# Fitting a minibinder to a bacterial hotdog fold thioesterase

A tryptophan on a loop is the most distinctive residue of the binding site on this target, a bacterial hotdog fold thioesterase. The site also includes a helical patch of aliphatic side chains and a loop bearing a tyrosine and two prolines.

Target sequence: MIWKYPPNLDAINTIRQGTAVDHLGIQFTAIGDDWLEATMPVDHRTKQPAGILHGGATALLAETIGSVASVLVVDWPQQQPVGIELNISHLRSVSEGVVTGRAQVIRIGRRTHVWDIRVRDEDNRLIAVARLTMAIIS

Starting minibinder, 67 residues long: SPKAFIASLNKKELRELIKKHQREFAKVRRKYEEADAAGSSSALLRAYSGELIILQFIIFRLQAKLQ

The predicted pose of the binder on its target:
């Protein structure tokens, strides 16, 4: 596994209480050897005025998963990840339910981490693809 | 509330609280390393990992308030 310490989803979810992530209903639901998943509801907190999931909320979900994944990888406090670039393409509208994002490692380097993030609806349809680059400050 | 309490601290109190949590982080990390070397259960190692994650974010929040 790529994580510095054994995974603990309860701890990961606890630290985001009272943040924008928490207010949007984002919850970390699964972690594997080299990937991290979270869900986000499609409701009044995350919708745009036309009644579909706001692309900005999807982007927030993607950046959140990848940023937390990098924090779990590094040797803190000697290494601190900072997001420097998010590229996202929105592929499908969603008007209800829950979306799931998964950050999958592309590269863990000394100075950069690169994450592939895929966001899917409840029918497992791909609604967005993203790439997040984290700078690792030491 | 914990949020209101932290907001009320002066810089000296914030530094002292940061140092307290940094010492606890170092202590728990040593316990994790000892347990890992002893071949302790995955449940115990995961519990220590959870404490380290929480302590790391507490220290980060306190350091951000100090700025």
């Amino acid at each position: 596994m790529i994580w510095k310490y054994p995974p603990n989803l309860d701890a990961i979810n606890t630290i985001r209480q009272g943040t924008a992530v928490d207010h949007l209903g984002i919850q970390f639901t699964a972690i594997g050897d080299d990937w991290l998943e979270a869900t986000m509801p499609v409701d009044h907190r995350t919708k745009q005025p036309a009644g579909i999931l706001h692309g900005g909320a999807t982007a927030l979900l993607a950046e959140t998963i990848g940023s937390v994944a990098s924090v779990l990888v590094v040797d803190w406090p000697q290494q601190q990840p900072v997001g420097i670039e998010l590229n996202i393409s929105h592929l499908r509208s969603v008007s209800e339910g829950v979306v799931t994002g998964r950050a999958q490692v592309i590269r863990i380097g000394r100075r950069t981490h690169v994450w592939d993030i895929r966001v899917r609806d409840e029918d497992n349809r791909l609604i967005a693809v993203a790439r997040l680059t984290m700078a690792i400050i030491s | 509330s914990p949020k209101a309490f932290i907001a009320s601290l002066n810089k000296k109190e914030l530094r002292e609280l940061i140092k307290k949590h940094q010492r606890e982080f170092a202590k728990v990390r040593r316990k994790y390393e000892e347990a890992d070397a002893a071949g302790s259960s995955s449940a115990l190692l995961r519990a220590y990992s959870g404490e380290l994650i929480i302590l790391q974010f507490i220290i980060f929040r306190l350091q951000a308030k100090l700025q």

None of these binders has been made or tested, so all structures and binding effects are predictions. Each round makes a mutation in the current lead, the best design so far, and compares the two.

## Round 1: I53L

Ile53, on the binder's third helix, rests against the target's Ala11, Ile15 and Leu72. What happens when it becomes its isomer, leucine?

The variant scores far above the starting design and becomes the current lead. Leu53 keeps those partners and adds target Ile12. Nearby, binder Arg46 gains target Pro6 and Pro7, while binder Ser49 shifts its packing from Pro6 to Tyr5. Branching farther from the backbone probably fits this hydrophobic patch better.

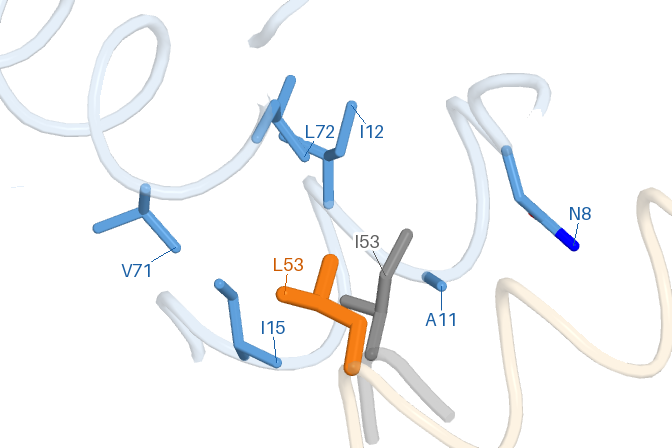
I53L with the old side chain in gray, the new one in orange, and target residues including Ala11, Ile12, Ile15 and Leu72 in blue. Here and below, any dashes link polar atoms that lie close in one sampled model; the discussion ignores those that don't recur across predictions.

## Round 2: L52A

Next door, binder Leu52 lies against the target's Tyr5. How does the design respond to alanine here?

It scores below the current lead, so leucine stays. Ala52 has no lasting contact with the target. Binder Leu53, Gln56 and Phe57 make new contacts with target Trp76, but Phe25 and Ile59 lose theirs, and Phe57 leaves target Val71. Leucine's reach seems both to cover the tyrosine and to steady the wider interface.

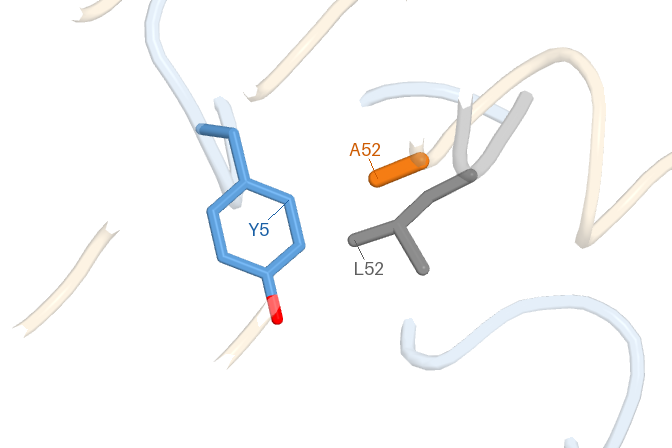
L52A beside the target's Tyr5.

## Round 3: Q56L

Gln56, on the binder's third helix, leans on the target's Trp76. What does a hydrophobic leucine do in its place?

The result falls far below the current lead. Leu56 still touches Trp76, and binder Ser49 regains packing against target Pro6, so the contacts do not explain the drop. Glutamine is kept.

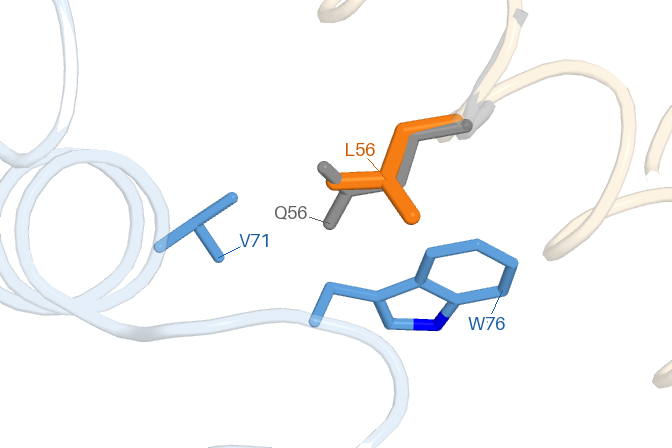
Q56L with the target's Val71 and Trp76.

## Round 4: S8G

Ser8 sits on the binder's first helix and makes no consistent contact with the target. Does a change to glycine matter?

The two designs score about level, and serine remains. Gly8 also stays clear of the target. Glycine tends to loosen helices, but any such cost appears small here.

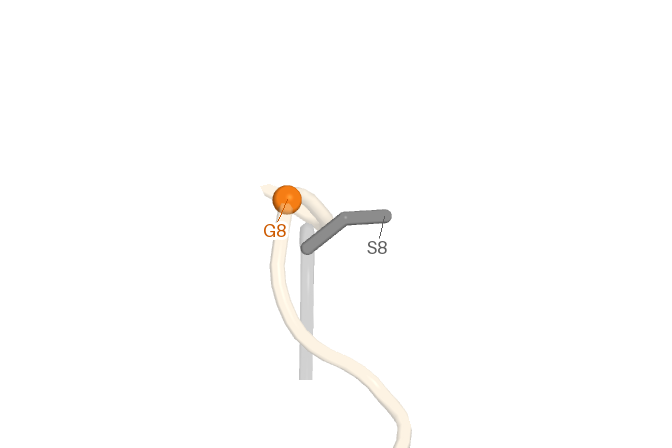
S8G, with no target residue near enough to draw.

## Round 5: F57R

On the third helix, binder Phe57 covers the target's Ile15 and Val71. How does arginine compare?

Arginine scores below phenylalanine and is set aside. Arg57 holds on to Ile15 but loses Val71, and binder Arg61 gives up its hydrogen bond to the Ile15 backbone. A flexible, charged side chain is probably a poorer cover for these aliphatic residues than a broad nonpolar ring.

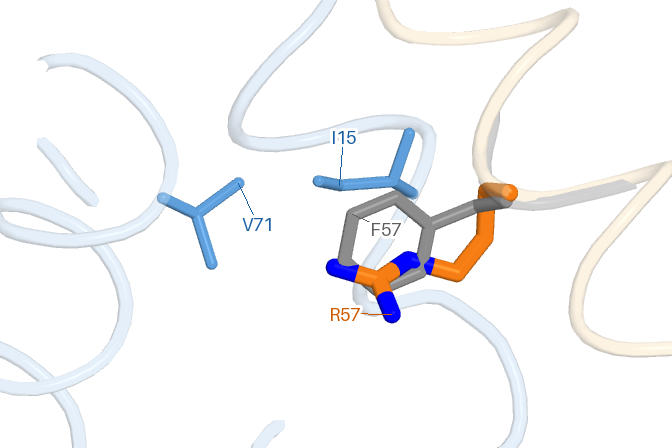
F57R next to the target's Ile15 and Val71.

## Round 6: S49I

Ser49, on the binder's third helix, touches target Tyr5 and hydrogen bonds to the backbone of target Pro6. What follows from putting isoleucine there?

This mutation lands far below the current lead and is dropped. The binder can no longer be placed on the target with confidence, so its contacts are unknown. Isoleucine removes the bonding hydroxyl and adds bulk beside the loop, and either could be responsible.

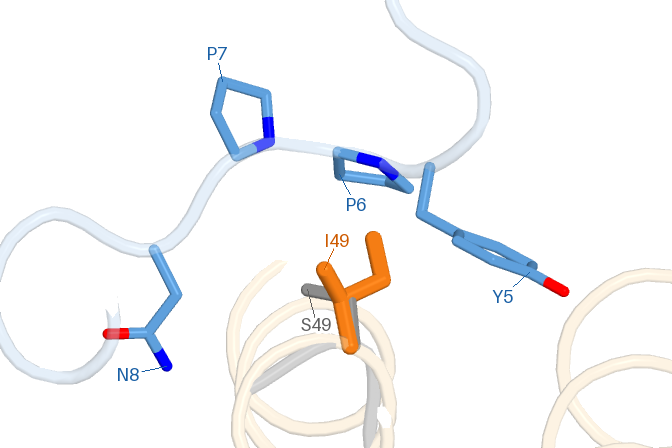
S49I laid onto the earlier design's pose, near the target's Tyr5, Pro6, Pro7 and Asn8.

## Round 7: Y32L

From the second helix, binder Tyr32 meets the target's Tyr5 and Pro6. What is the effect of trading its ring for leucine?

There is little to separate the variant from the current lead, which keeps tyrosine. Leu32 touches only Tyr5, but binder Leu45 picks up Pro6, and binder Glu33 forms a hydrogen bond to Tyr5. These neighbors may make up for the missing ring.

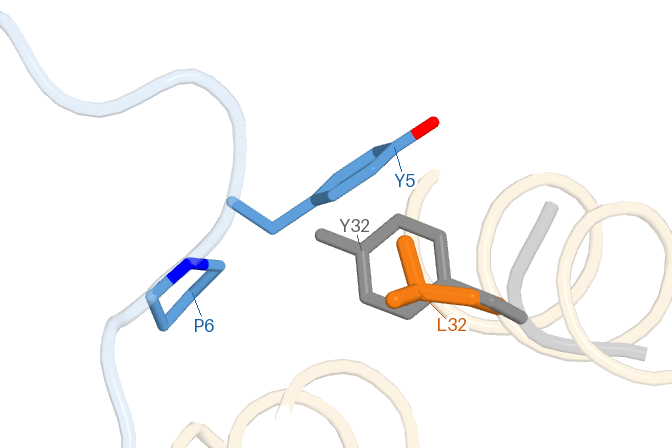
Y32L alongside the target's Tyr5 and Pro6.

## Round 8: S49V

How does valine fare in place of binder Ser49, which lies against target Tyr5 and bonds to the Pro6 backbone?

Valine scores far below serine, which stays. No reliable arrangement of the complex emerges. Although smaller than isoleucine, valine also branches close to the backbone and lacks a hydroxyl, so it plausibly has the same difficulty.

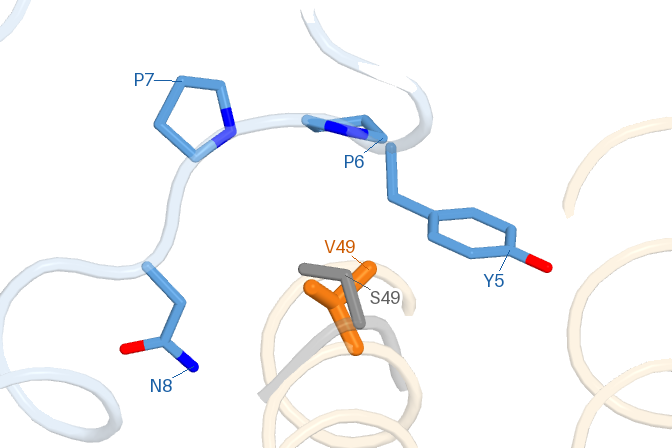
S49V by the target loop from Tyr5 to Asn8.

## Round 9: L53M

Binder Leu53 nestles among the target's Ala11, Ile12, Ile15 and Leu72. What does unbranched methionine make of this patch?

The design drops far below the current lead, and leucine is retained. Met53 reaches the same residues, but binder Ile54 loses target Thr14, binder Phe57 loses target Val71, and binder Arg61 loses its bond to the Ile15 backbone. Since isoleucine, leucine and methionine are all hydrophobic, shape is the likely distinction, with the longer methionine perhaps shifting the helix.

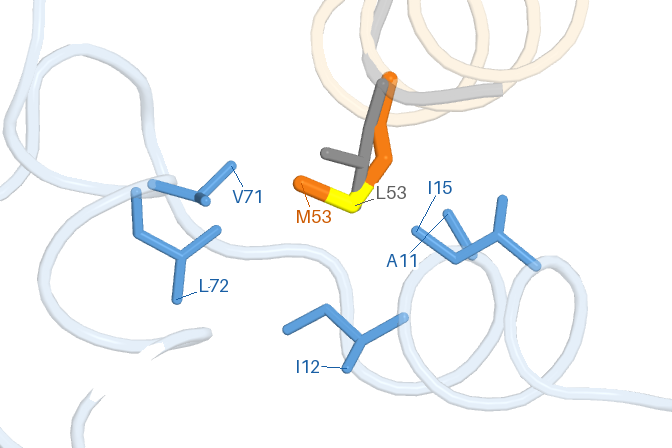
L53M among the target's Ala11, Ile12, Ile15, Val71 and Leu72.

## Round 10: G50H

Gly50, on the binder's third helix, only grazes the target's Asn8 and Ala11. What happens when it gains a histidine side chain?

Histidine scores far below glycine and is not carried forward. The prediction gives no trustworthy placement for this binder. The helix probably passes too close to the target here to leave room for a ring.

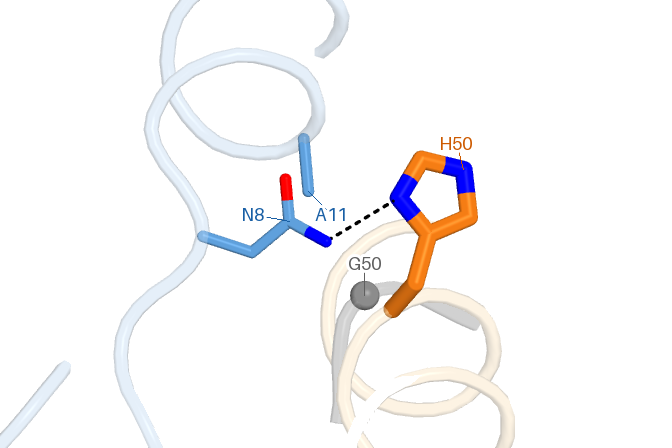
G50H near the target's Asn8 and Ala11.

## Round 11: F60M

Farther along the third helix, binder Phe60 has no stable partner on the target. How does methionine do here?

It scores above the current lead, so F60M is carried forward with I53L. Met60 settles against the target's Trp76. Its flexible, sulfur-containing chain can presumably adapt to the indole ring in a way that rigid phenylalanine cannot.

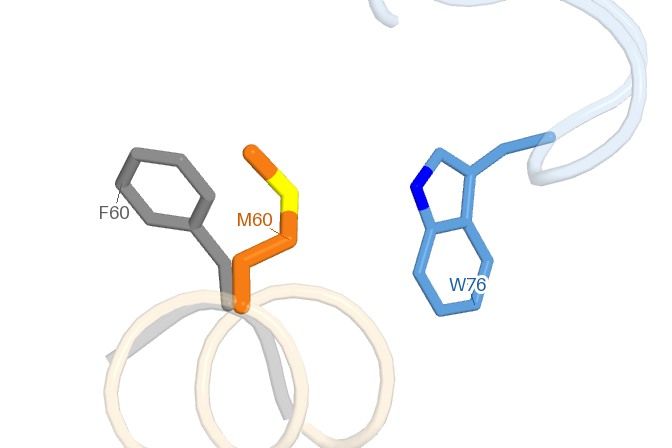
F60M beside the target's Trp76.

## Round 12: S49Y

Binder Ser49 still contacts target Tyr5 and the backbone of Pro6. What comes of tyrosine, which carries its hydroxyl on a ring?

The variant comes in far below the current lead, leaving serine in place. Tyr49 touches target Tyr5 and Leu72 but makes no bond to Pro6. Meanwhile, binder Leu53 loses Leu72 and binder Ile54 loses target Ala11. Together with isoleucine and valine, this suggests that the position needs a small side chain with a hydroxyl close to the helix.

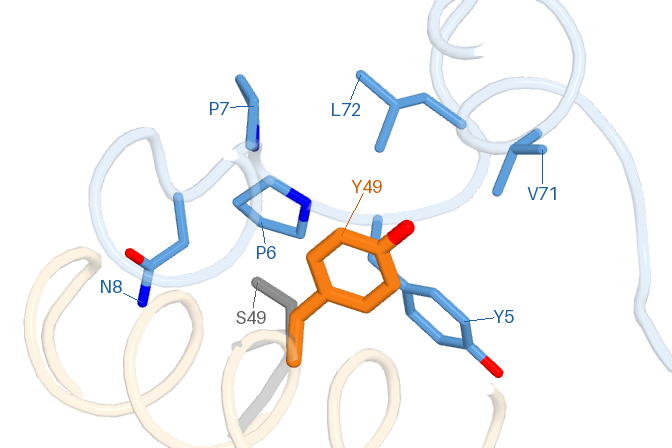
S49Y with target residues including Tyr5, Pro6 and Leu72.

## Round 13: R29I

Arg29, on the binder's second helix, brushes the target's Tyr5 and Trp76. Does swapping it for isoleucine make a difference?

The variant scores on a par with the current lead, and arginine stays. Ile29 keeps only a faint contact with Tyr5. Neither side chain engages the target much, which probably explains the tolerance.

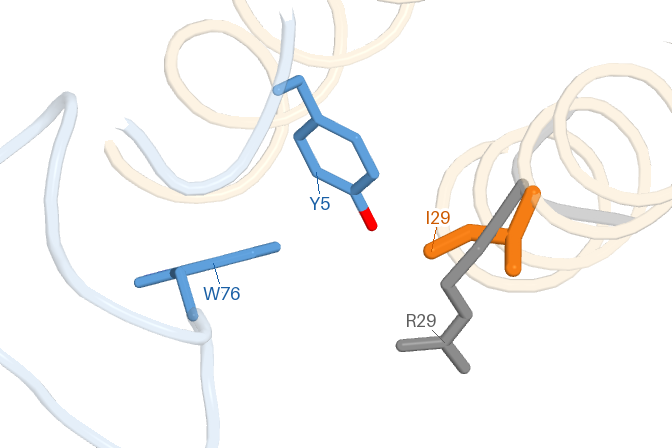
R29I with the target's Tyr5 and Trp76.

## Round 14: I59W

Ile59, on the binder's third helix, sits against target Trp76. What if the binder presents a tryptophan of its own here?

That puts the design far below the current lead, so isoleucine is kept. Trp59 maintains the Trp76 contact and adds target Pro77, which leaves the decline unexplained. The large ring may fit awkwardly against the loop.

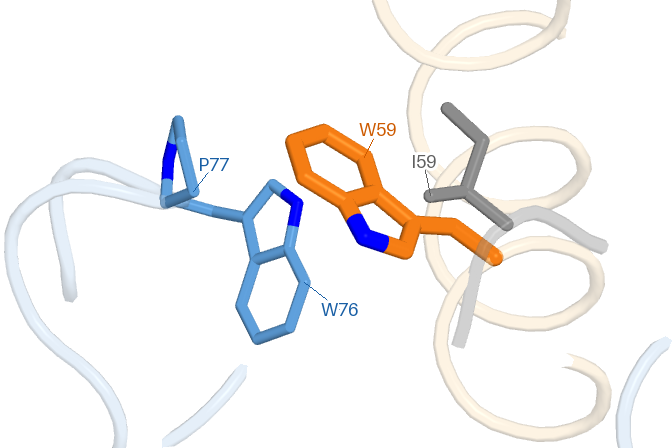
I59W next to the target's Trp76 and Pro77.

## Round 15: K3F

Lys3, early in the binder's first helix, has no persistent contact with the target. What does phenylalanine do at this position?

Phenylalanine scores above lysine and joins I53L/F60M in the current lead. Phe3 lies against the target's Thr14, Ile15 and Gln17. Binder Pro2 now meets Thr14, binder Ser1 hydrogen bonds to Gln17, and binder Arg61 bonds to the Gln17 backbone. The ring appears to anchor the binder's amino terminus at this edge of the site.

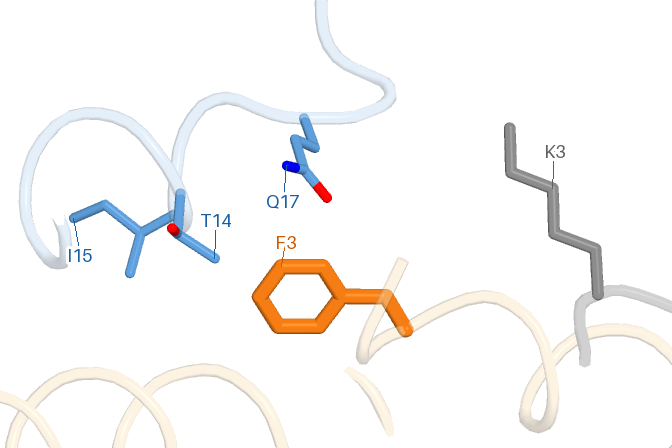
K3F near the target's Thr14, Ile15 and Gln17, with the old binder laid onto the new pose.

## Round 16: F3M

With binder Phe3 resting on the target's Thr14, Ile15 and Gln17, how does methionine compare?

Methionine scores below the ring it replaces, and Phe3 stays. Met3 finds no steady hold, and binder Ser1 and Pro2 lose their contacts with Gln17 and Thr14. As neither lysine nor methionine engages this surface, a flat, rigid side chain seems to matter beyond hydrophobicity alone.

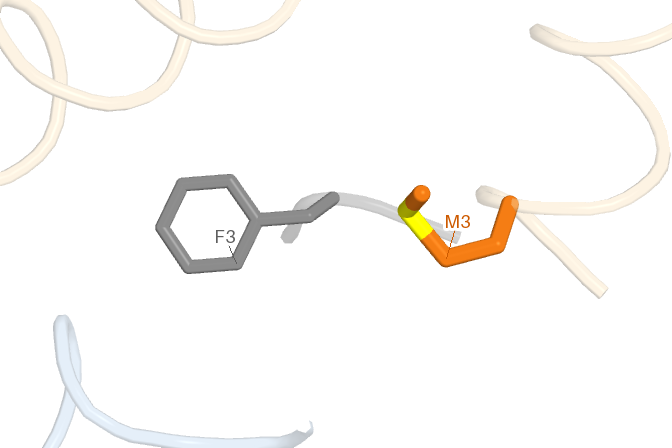
F3M with the old binder laid onto the new pose and no target residue close enough to show.

## Round 17: F57H

Binder Phe57 spans the target's Ile15 and Val71. What results from the smaller, more polar ring of histidine?

The variant scores below the current lead, which keeps phenylalanine. His57 touches Ile15 and hydrogen bonds to its backbone, but loses Val71. Binder Ser1 also loses its bond to target Gln17, and binder Pro2 and Phe3 leave target Thr14. As with arginine, reduced nonpolar coverage is a likely cost, and the new bond apparently does not repay it.

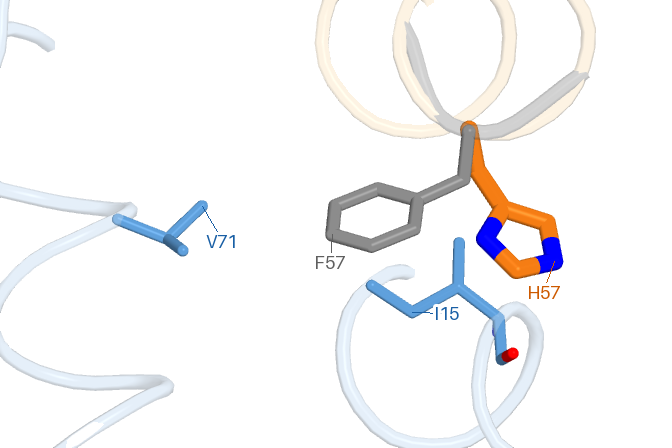
F57H beside the target's Ile15 and Val71.

## The overall best design

The best design of the series carries K3F/I53L/F60M. It scores far above the start, and its interface is predicted with confidence.

Final sequence: SPFAFIASLNKKELRELIKKHQREFAKVRRKYEEADAAGSSSALLRAYSGELLILQFIIMRLQAKLQ

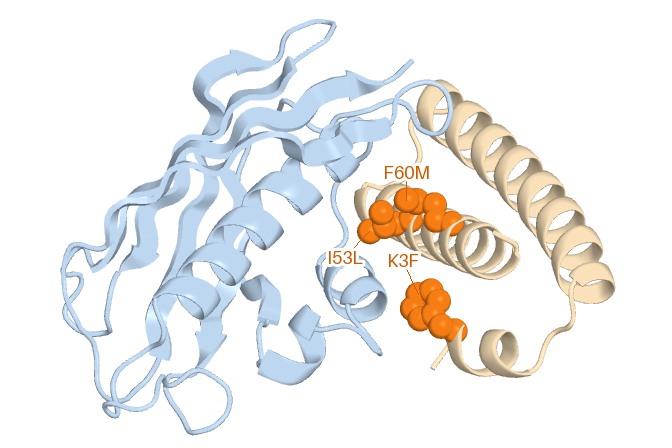
The whole final complex, with the target in pale blue, the binder in pale orange and the side chains changed by K3F/I53L/F60M as orange spheres.

## What this target wants from a binder

The predictions favor an interface carried mainly by the binder's third helix. Leucine at position 53 suits the target's Ala11, Ile12, Ile15 and Leu72 far better than isoleucine or methionine. Binder Ile54 packs alongside it, and phenylalanine at 57 covers target Ile15 and Val71 better than the polar replacements tried.

Along the target loop from Tyr5 to Asn8, the models favor a close approach, with a hydrogen-bonding serine at binder position 49, glycine at 50 and leucine at 52. Around target Trp76, they prefer the binder's Gln56, Ile59 and a flexible Met60. An aromatic ring at binder position 3 extends the interface over target Thr14, Ile15 and Gln17.

Binder positions 8, 29 and 32 each tolerate the substitution tried. For predicted binding, the changes to avoid are added bulk at 49, 50 or 59, trimming 52 to alanine, leucine at 56, and giving up phenylalanine at 3 or 57.